User: The target is the DUF3489 domain-containing protein from Maricaulis: MPTTSIPADQVLAPGKTQTRKTGYRTGTKKARLLDLLAPAKGVTVDHLAATLGWLPHTTRAALTGLKKDGVVIEKLPPLKDTNHSRYRLAREG
The starting nanobody, numbered sequentially, is: QVQLQESGGGLVQPGGSLRLSCAASGRIGRSDLASWFRQAPGKEREFVAVAFGSGGITFYADSVQGRFTVSRDDAKNTVYLQMNSLKPEDTAVYYCAILNLGYDYYGKRYWGQGTQVTVSA

Here is the predicted structure of the unmutated complex.
């Protein structure tokens, strides 16, 4: 069963900032954003931002960027007892 | 429910080409995300390419842009990765993955078992 590896740089040398040296370890942020938008239940901007490590306004801009790339994103009403719209990739019937 | 099997891997010289195939045991939905990932020894699995929807939208990792082409034949339930201008850095196990947008409330991702690609002089 494939799993995402734990980033080794989060446990590395004290007092030193570790950065990844290659682009092979992570996919593009657009690809990760698509994956997070795939579930039928949808996802709020706040949950997207938290998962990606972004501010909410950066996250909204990224959603706009996907739409400009031709990705159709549906807006779903908030879940019961919540106030935040959810977003997901458009479904094929 | 969907089982995926990759094929087409092998040993190739730098500058060479390979075409990977991924056969699905069930129907691939037109909106499903068909992706390729790879994992080199000692490294984390990384995204390579995705083909999304019937509109032919594709995205690629920067490291493969212009050299790799992802495609899909939904009638044959098969996903392809054409890999050109291969480099030693492309050496990895390549995994096919399908993320189902159909009935899955949480978005179930199906993984293949992988095919080895080795680029060596």
């Amino acid at each position: 069963m494939p799993t995402t590896s734990i980033p080794a740089d989060q446990v590395l040398a004290p007092g030193k900032t570790q950065t990844r040296k290659t682009g092979y370890r992570t996919g593009t942020k657009k690809a990760r954003l698509l994956d997070l938008l795939a579930p039928a239940k949808g996802v709020t901007v706040d949950h997207l931002a938290a998962t990606l490590g972004w501010l909410p306004h950066t996250t909204r801009a990224a959603l706009t960027g996907l739409k400009k790339d031709g990705v159709v994103i549906e807006k779903l009403p908030p879940l019961k007892d919540t106030n935040h719209s959810r977003y997901r990739l458009a479904r094929e019937g | 429910q969907v089982q995926l099997q990759e094929s087409g891997g092998g040993l190739v010289q730098p500058g060479g080409s390979l075409r990977l195939s991924c056969a699905a045991s069930g129907r691939i939905g037109r909106s499903d995300l068909a992706s390729w990932f790879r994992q080199a020894p000692g490294k984390e699995r990384e995204f390579v390419a995705v083909a999304f929807g019937s509109g032919g939208i594709t995205f690629y990792a920067d490291s493969v842009q212009g050299r790799f082409t992802v495609s899909r034949d939904d009638a044959k339930n098969t996903v392809y990765l054409q890999m050109n201008s291969l480099k030693p850095e492309d050496t990895a196990v390549y995994y096919c993955a399908i993320l189902n947008l159909g009935y899955d409330y949480y978005g179930k991702r199906y993984w293949g078992q992988g095919t080895q690609v080795t680029v060596s002089a």

Reply: All structures and changes in binding here come from computation, not measurement.

User: What do S31R and L33F do in the nanobody's CDR1?

Reply: The pair is predicted to be damaging. In the starting template, S31 hydrogen-bonds to the backbone of target E92, and L33 rests against target L34. The mutant has no reliable pose, perhaps because the larger side chains crowd these spots.

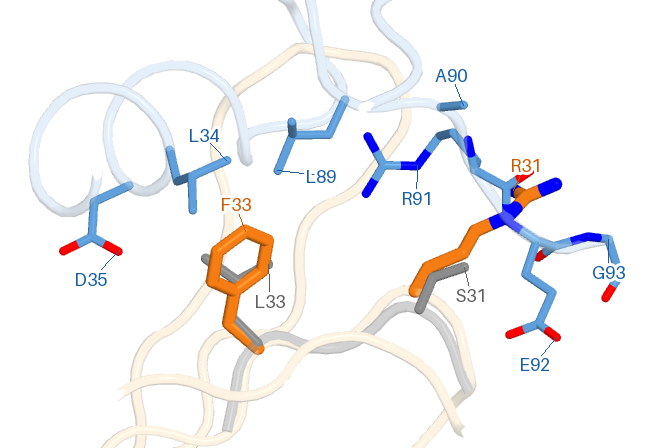
S31R and L33F near target L34 and E92, with old side chains gray, new ones orange and target residues blue. In every panel, a dashed line is a polar contact in that particular model; the text follows the consensus of the predictions, so the two can differ.

User: What about F59Y in CDR2?

Reply: Predicted binding is greatly improved, and this mutant becomes the template. F59 lies against target K30, L34, L66, D69 and V71. In a shifted pose, tyrosine trades V71 for G27 and hydrogen-bonds to D69, although binder L101 loses its backbone bond to target R91. The hydroxyl probably gives the acidic side chain a partner while the ring preserves the packing.

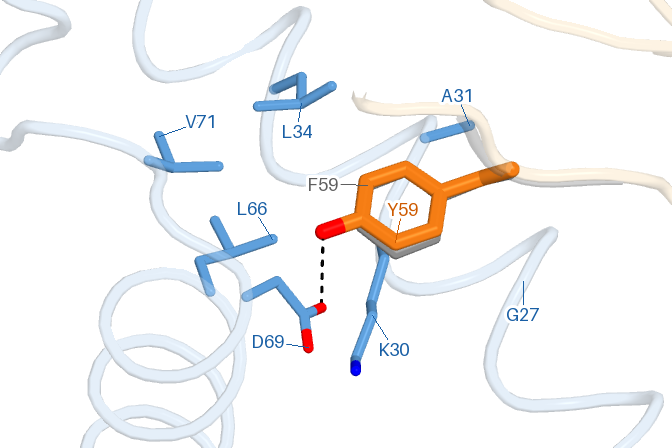
F59Y among target G27, K30, L34, L66 and D69.

User: And F52V in CDR2 with Y103S in CDR3?

Reply: That mutant comes out far behind in the prediction. F52 covers target L34, V71 and L89, whereas valine reaches only L34. Y103 grazes target A40, and serine makes no lasting contact. The pose moves, and reduced hydrophobic coverage is a plausible cause, though both substitutions may contribute.

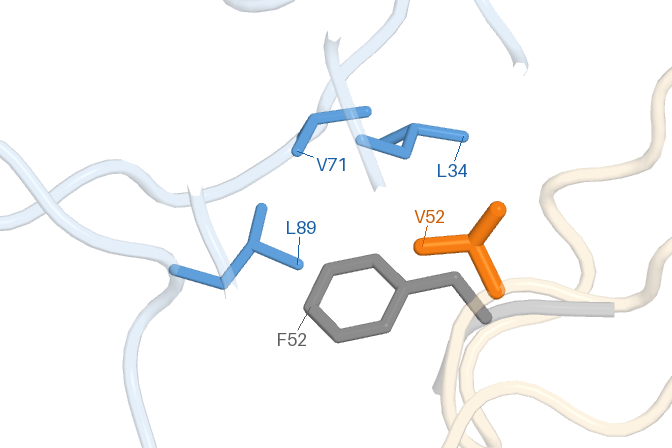
F52V beside target L34, V71 and L89.

User: How does Y105H fare in CDR3?

Reply: It is predicted to bind much worse. Y105 forms a backbone-to-backbone hydrogen bond with target A40, while histidine has no persistent contact and the nanobody repositions. Since histidine has the same backbone, the tyrosine side chain may help hold the loop in place.

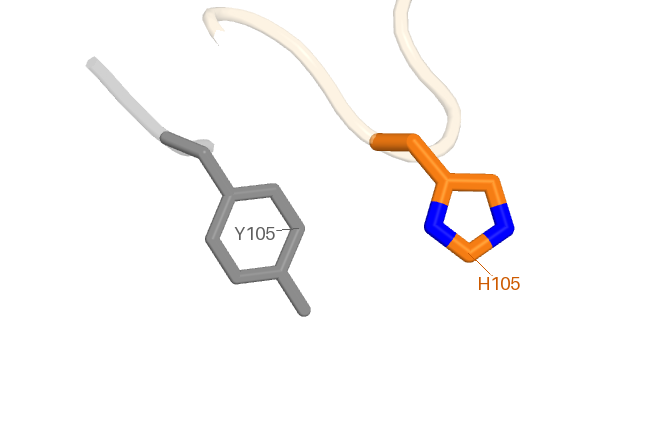
Y105H, with no target residue close enough to draw.

User: Suppose L33V is combined with Y59L?

Reply: Predicted binding is sharply reduced. L33 contacts target L34 and D35, and Y59 supplies ring packing and the bond to target D69. Both replacements are smaller and may leave gaps, but no dependable pose emerges to show this.

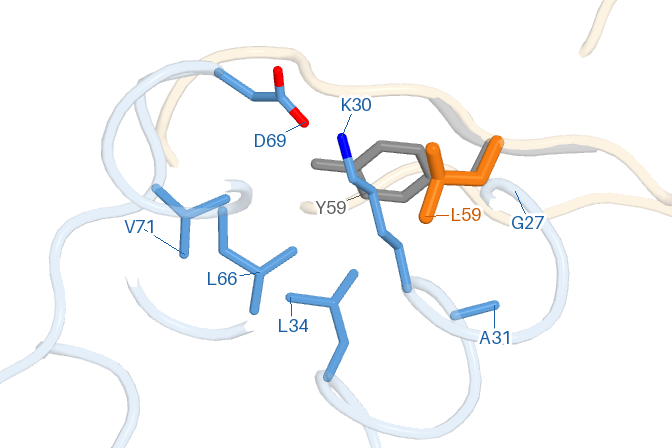
Y59L near target K30, L34, L66 and D69.

User: What happens with Y59F and the CDR3 substitution R109K?

Reply: Together they are predicted to be very damaging, with no trustworthy pose. Phenylalanine cannot hydrogen-bond to target D69. Lysine keeps the charge of R109, which forms a salt bridge with target D35, but lacks its forked guanidinium group. The starting design has a defined pose with F59, so lysine probably adds to the harm.

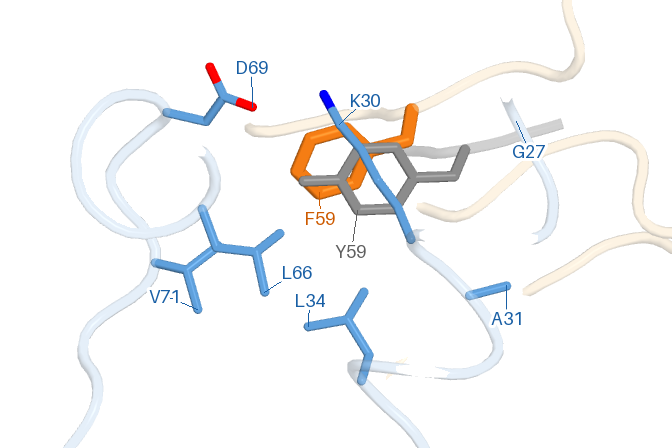
Y59F near target L34, L66 and D69.

User: How about L33F with Y106W in CDR3?

Reply: This pair falls far behind in the prediction. L33 sits against target L34 and D35, while Y106 only brushes target P39. Both positions gain bulk, and the resulting complex is too uncertain to show which matters.

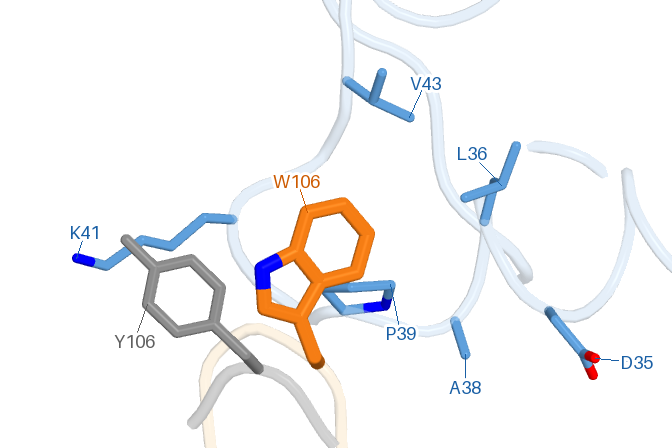
Y106W near target A38, P39 and K41.

User: And Y59E with Y106N?

Reply: The mutant is predicted to bind far worse, and its placement is unresolved. Glutamate removes the ring and puts a negative charge near target D69, which may repel it. Asparagine also replaces the ring that skims target P39, so the blame cannot be divided.

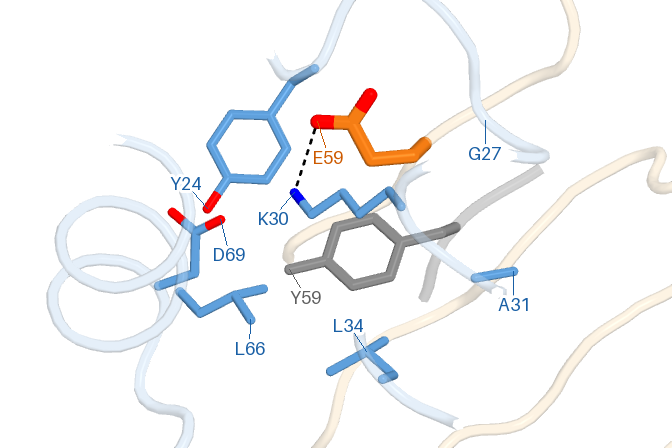
Y59E near target K30, L66 and D69.

User: What does Y106W do alone?

Reply: It is predicted to be strongly damaging, again without a credible pose. The faint contact between Y106 and target P39 does not explain this. The earlier pairing could therefore lose without any harm from L33F.

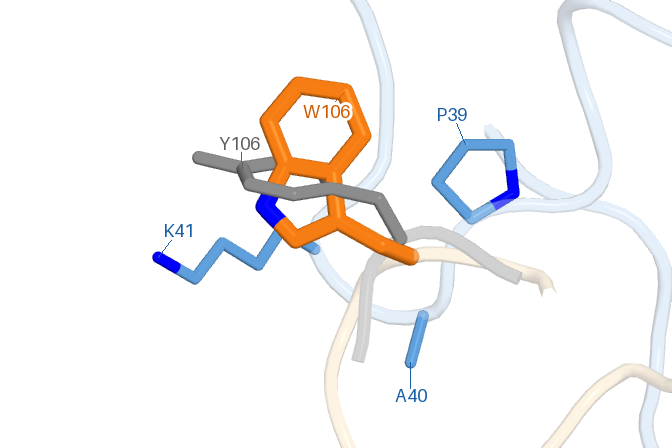
Y106W beside target P39, A40 and K41.

User: And Y59L alone?

Reply: Predicted binding is greatly reduced. Y59 spans target G27, K30, L34, L66 and D69, but leucine touches only D69 and cannot hydrogen-bond to it. The nanobody shifts, exchanging contacts elsewhere. Hydrophobicity alone appears insufficient here.

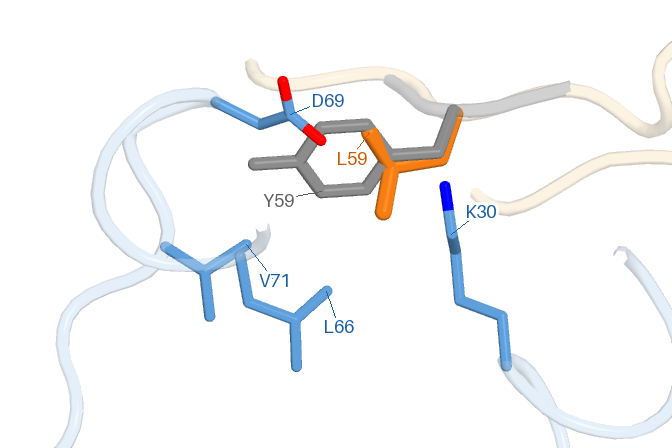
Y59L near target K30, L66, D69 and V71.

User: What follows from S31Y with F52Y?

Reply: The combination is predicted to be advantageous and becomes the template. Y31 exchanges serine's bond to the target E92 backbone for packing along A90, R91 and E92. Y52 keeps target V71, gives up L34 and L89, and hydrogen-bonds to the V72 backbone. The pose adjusts, and binder L99 leaves target D35. Either tyrosine could supply the gain.

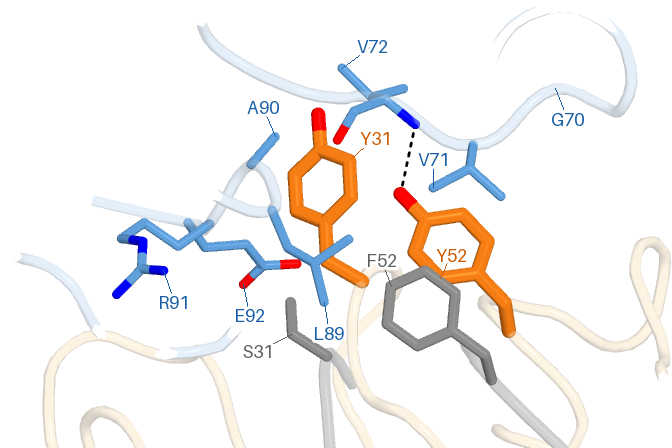
S31Y and F52Y beside target V71, V72, A90, R91 and E92.

User: What about G29Y in CDR1 with R109F?

Reply: They come out far behind in the prediction. Position 29 hardly reaches target E92 with either residue. Phenylalanine at 109 loses the salt bridge to target D35, and in the altered pose binder R27 loses its own to E92. Lost charge pairing may be responsible, though replacing glycine could also strain the loop.

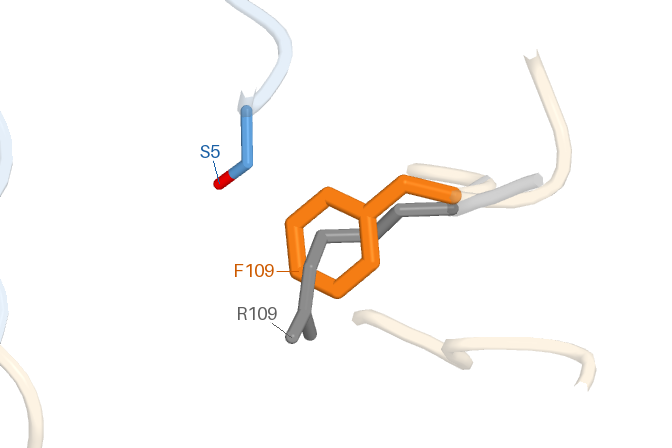
R109F with target S5.

User: How do Y52K and Y59R fare?

Reply: Predicted binding is heavily reduced, and no convincing pose forms. The tyrosines provide packing and hydrogen bonds to target V72 and D69. Arginine could in principle pair with D69, but flexible, charged chains probably suit the surface around target L34, L66 and V71 poorly.

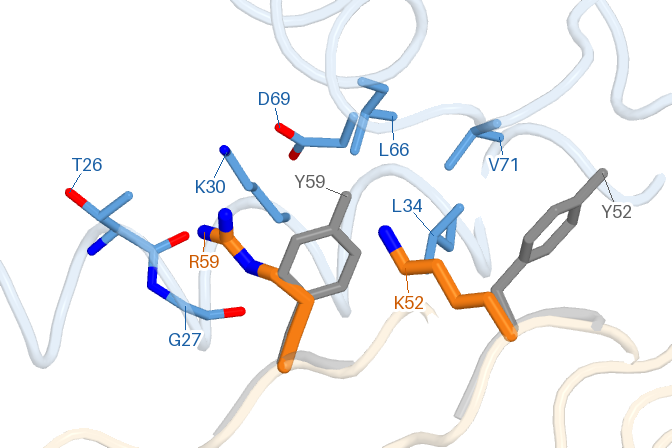
Y52K and Y59R near target L34, L66, D69 and V71.

User: And R30L in CDR1 with I57L in CDR2?

Reply: This mutant is predicted to bind much worse. R30 lies against target E92 and bonds to it through its own backbone, while I57 covers target D69, G70 and V71. Losing the charge or changing the branching could matter, but the pose is too uncertain to tell.

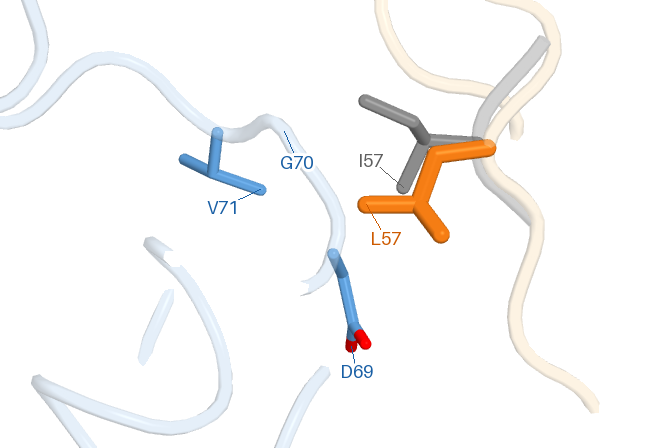
I57L beside target D69, G70 and V71.

User: What about Y52D with L99I in CDR3?

Reply: The pair is predicted to be highly damaging and yields no reliable arrangement. Aspartate replaces the ring against target V71 with a short, charged group, probably a poor match. Isoleucine may also disturb the fit that L99 has against target A38.

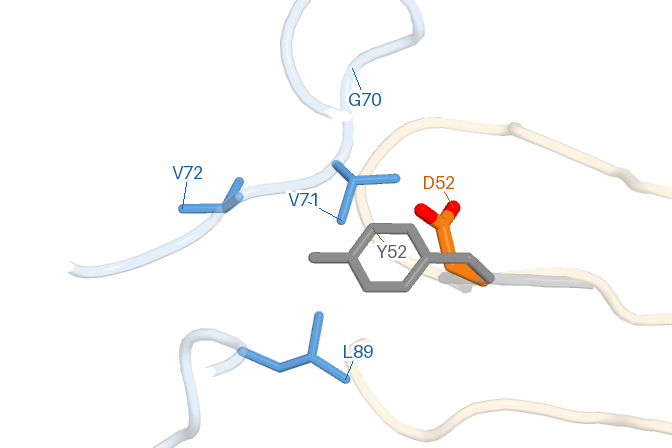
Y52D near target V71, V72 and L89.

User: What do I57Y and L99W do?

Reply: They end up far behind in the prediction. Y57 trades target G70 for L66, and W99 keeps target A38 while adding P39 and a hydrogen bond to D35. However, the pose shifts, and binder Y59 loses L34, L66 and its bond to D69. The new contacts seem to cost more valuable ones.

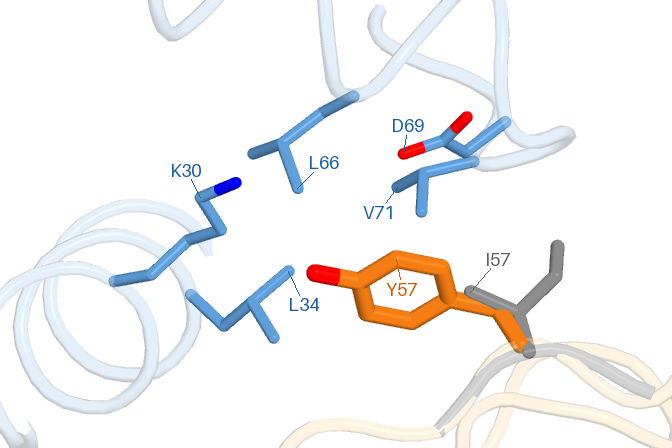
I57Y near target L66, D69 and V71.

User: And Y52F?

Reply: Predicted binding is much reduced. Phenylalanine still meets target V71 but cannot bond to the V72 backbone. As the pose moves, binder R30 and L101 lose packing against target E92 and R91, respectively. Only the hydroxyl is removed, which suggests it helps position the nanobody when Y31 is present.

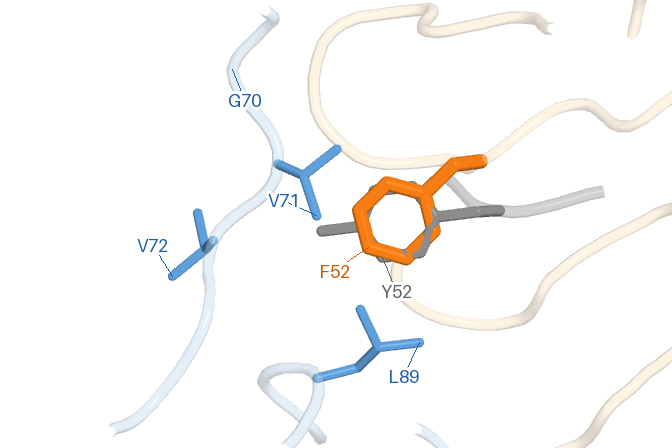
Y52F beside target V71 and V72.

User: Which design is best overall?

Reply: The template carrying S31Y, F52Y and F59Y is predicted to bind far better than the start, with a confidently modelled interface. Its sequence is: QVQLQESGGGLVQPGGSLRLSCAASGRIGRYDLASWFRQAPGKEREFVAVAYGSGGITYYADSVQGRFTVSRDDAKNTVYLQMNSLKPEDTAVYYCAILNLGYDYYGKRYWGQGTQVTVSA

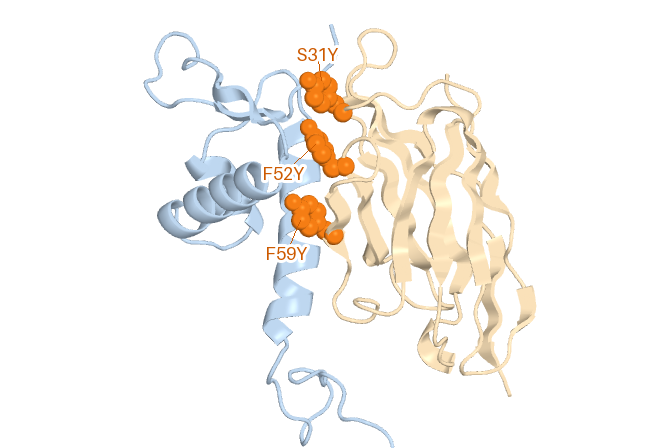
The final complex, with the target pale blue, the nanobody pale orange and the substituted side chains as orange spheres.

User: What does this target want from a binder?

Reply: The predictions favor rings that both pack and hydrogen-bond at binder positions 59 and 52. Y59 lies against target K30, L34 and L66 and bonds to D69, while Y52 covers V71 and bonds to the V72 backbone.

Around them, the model keeps aliphatic L33, I57, L99 and L101 against target L34, V71, A38 and L89, respectively, and framework F47 against target T28 and A31. Binder R109 and R27 pair with target D35 and E92, and R30 and Y31 line the target's A90 to E92 loop. These preferences are less certain, because none of these positions is substituted alone.

The predictions favor retaining binder Y105 and Y106 despite their sparse contacts. They disfavor removing the hydroxyl at 52 or 59, mutants with smaller or charged residues there, and added bulk that pulls Y59 away from target D69.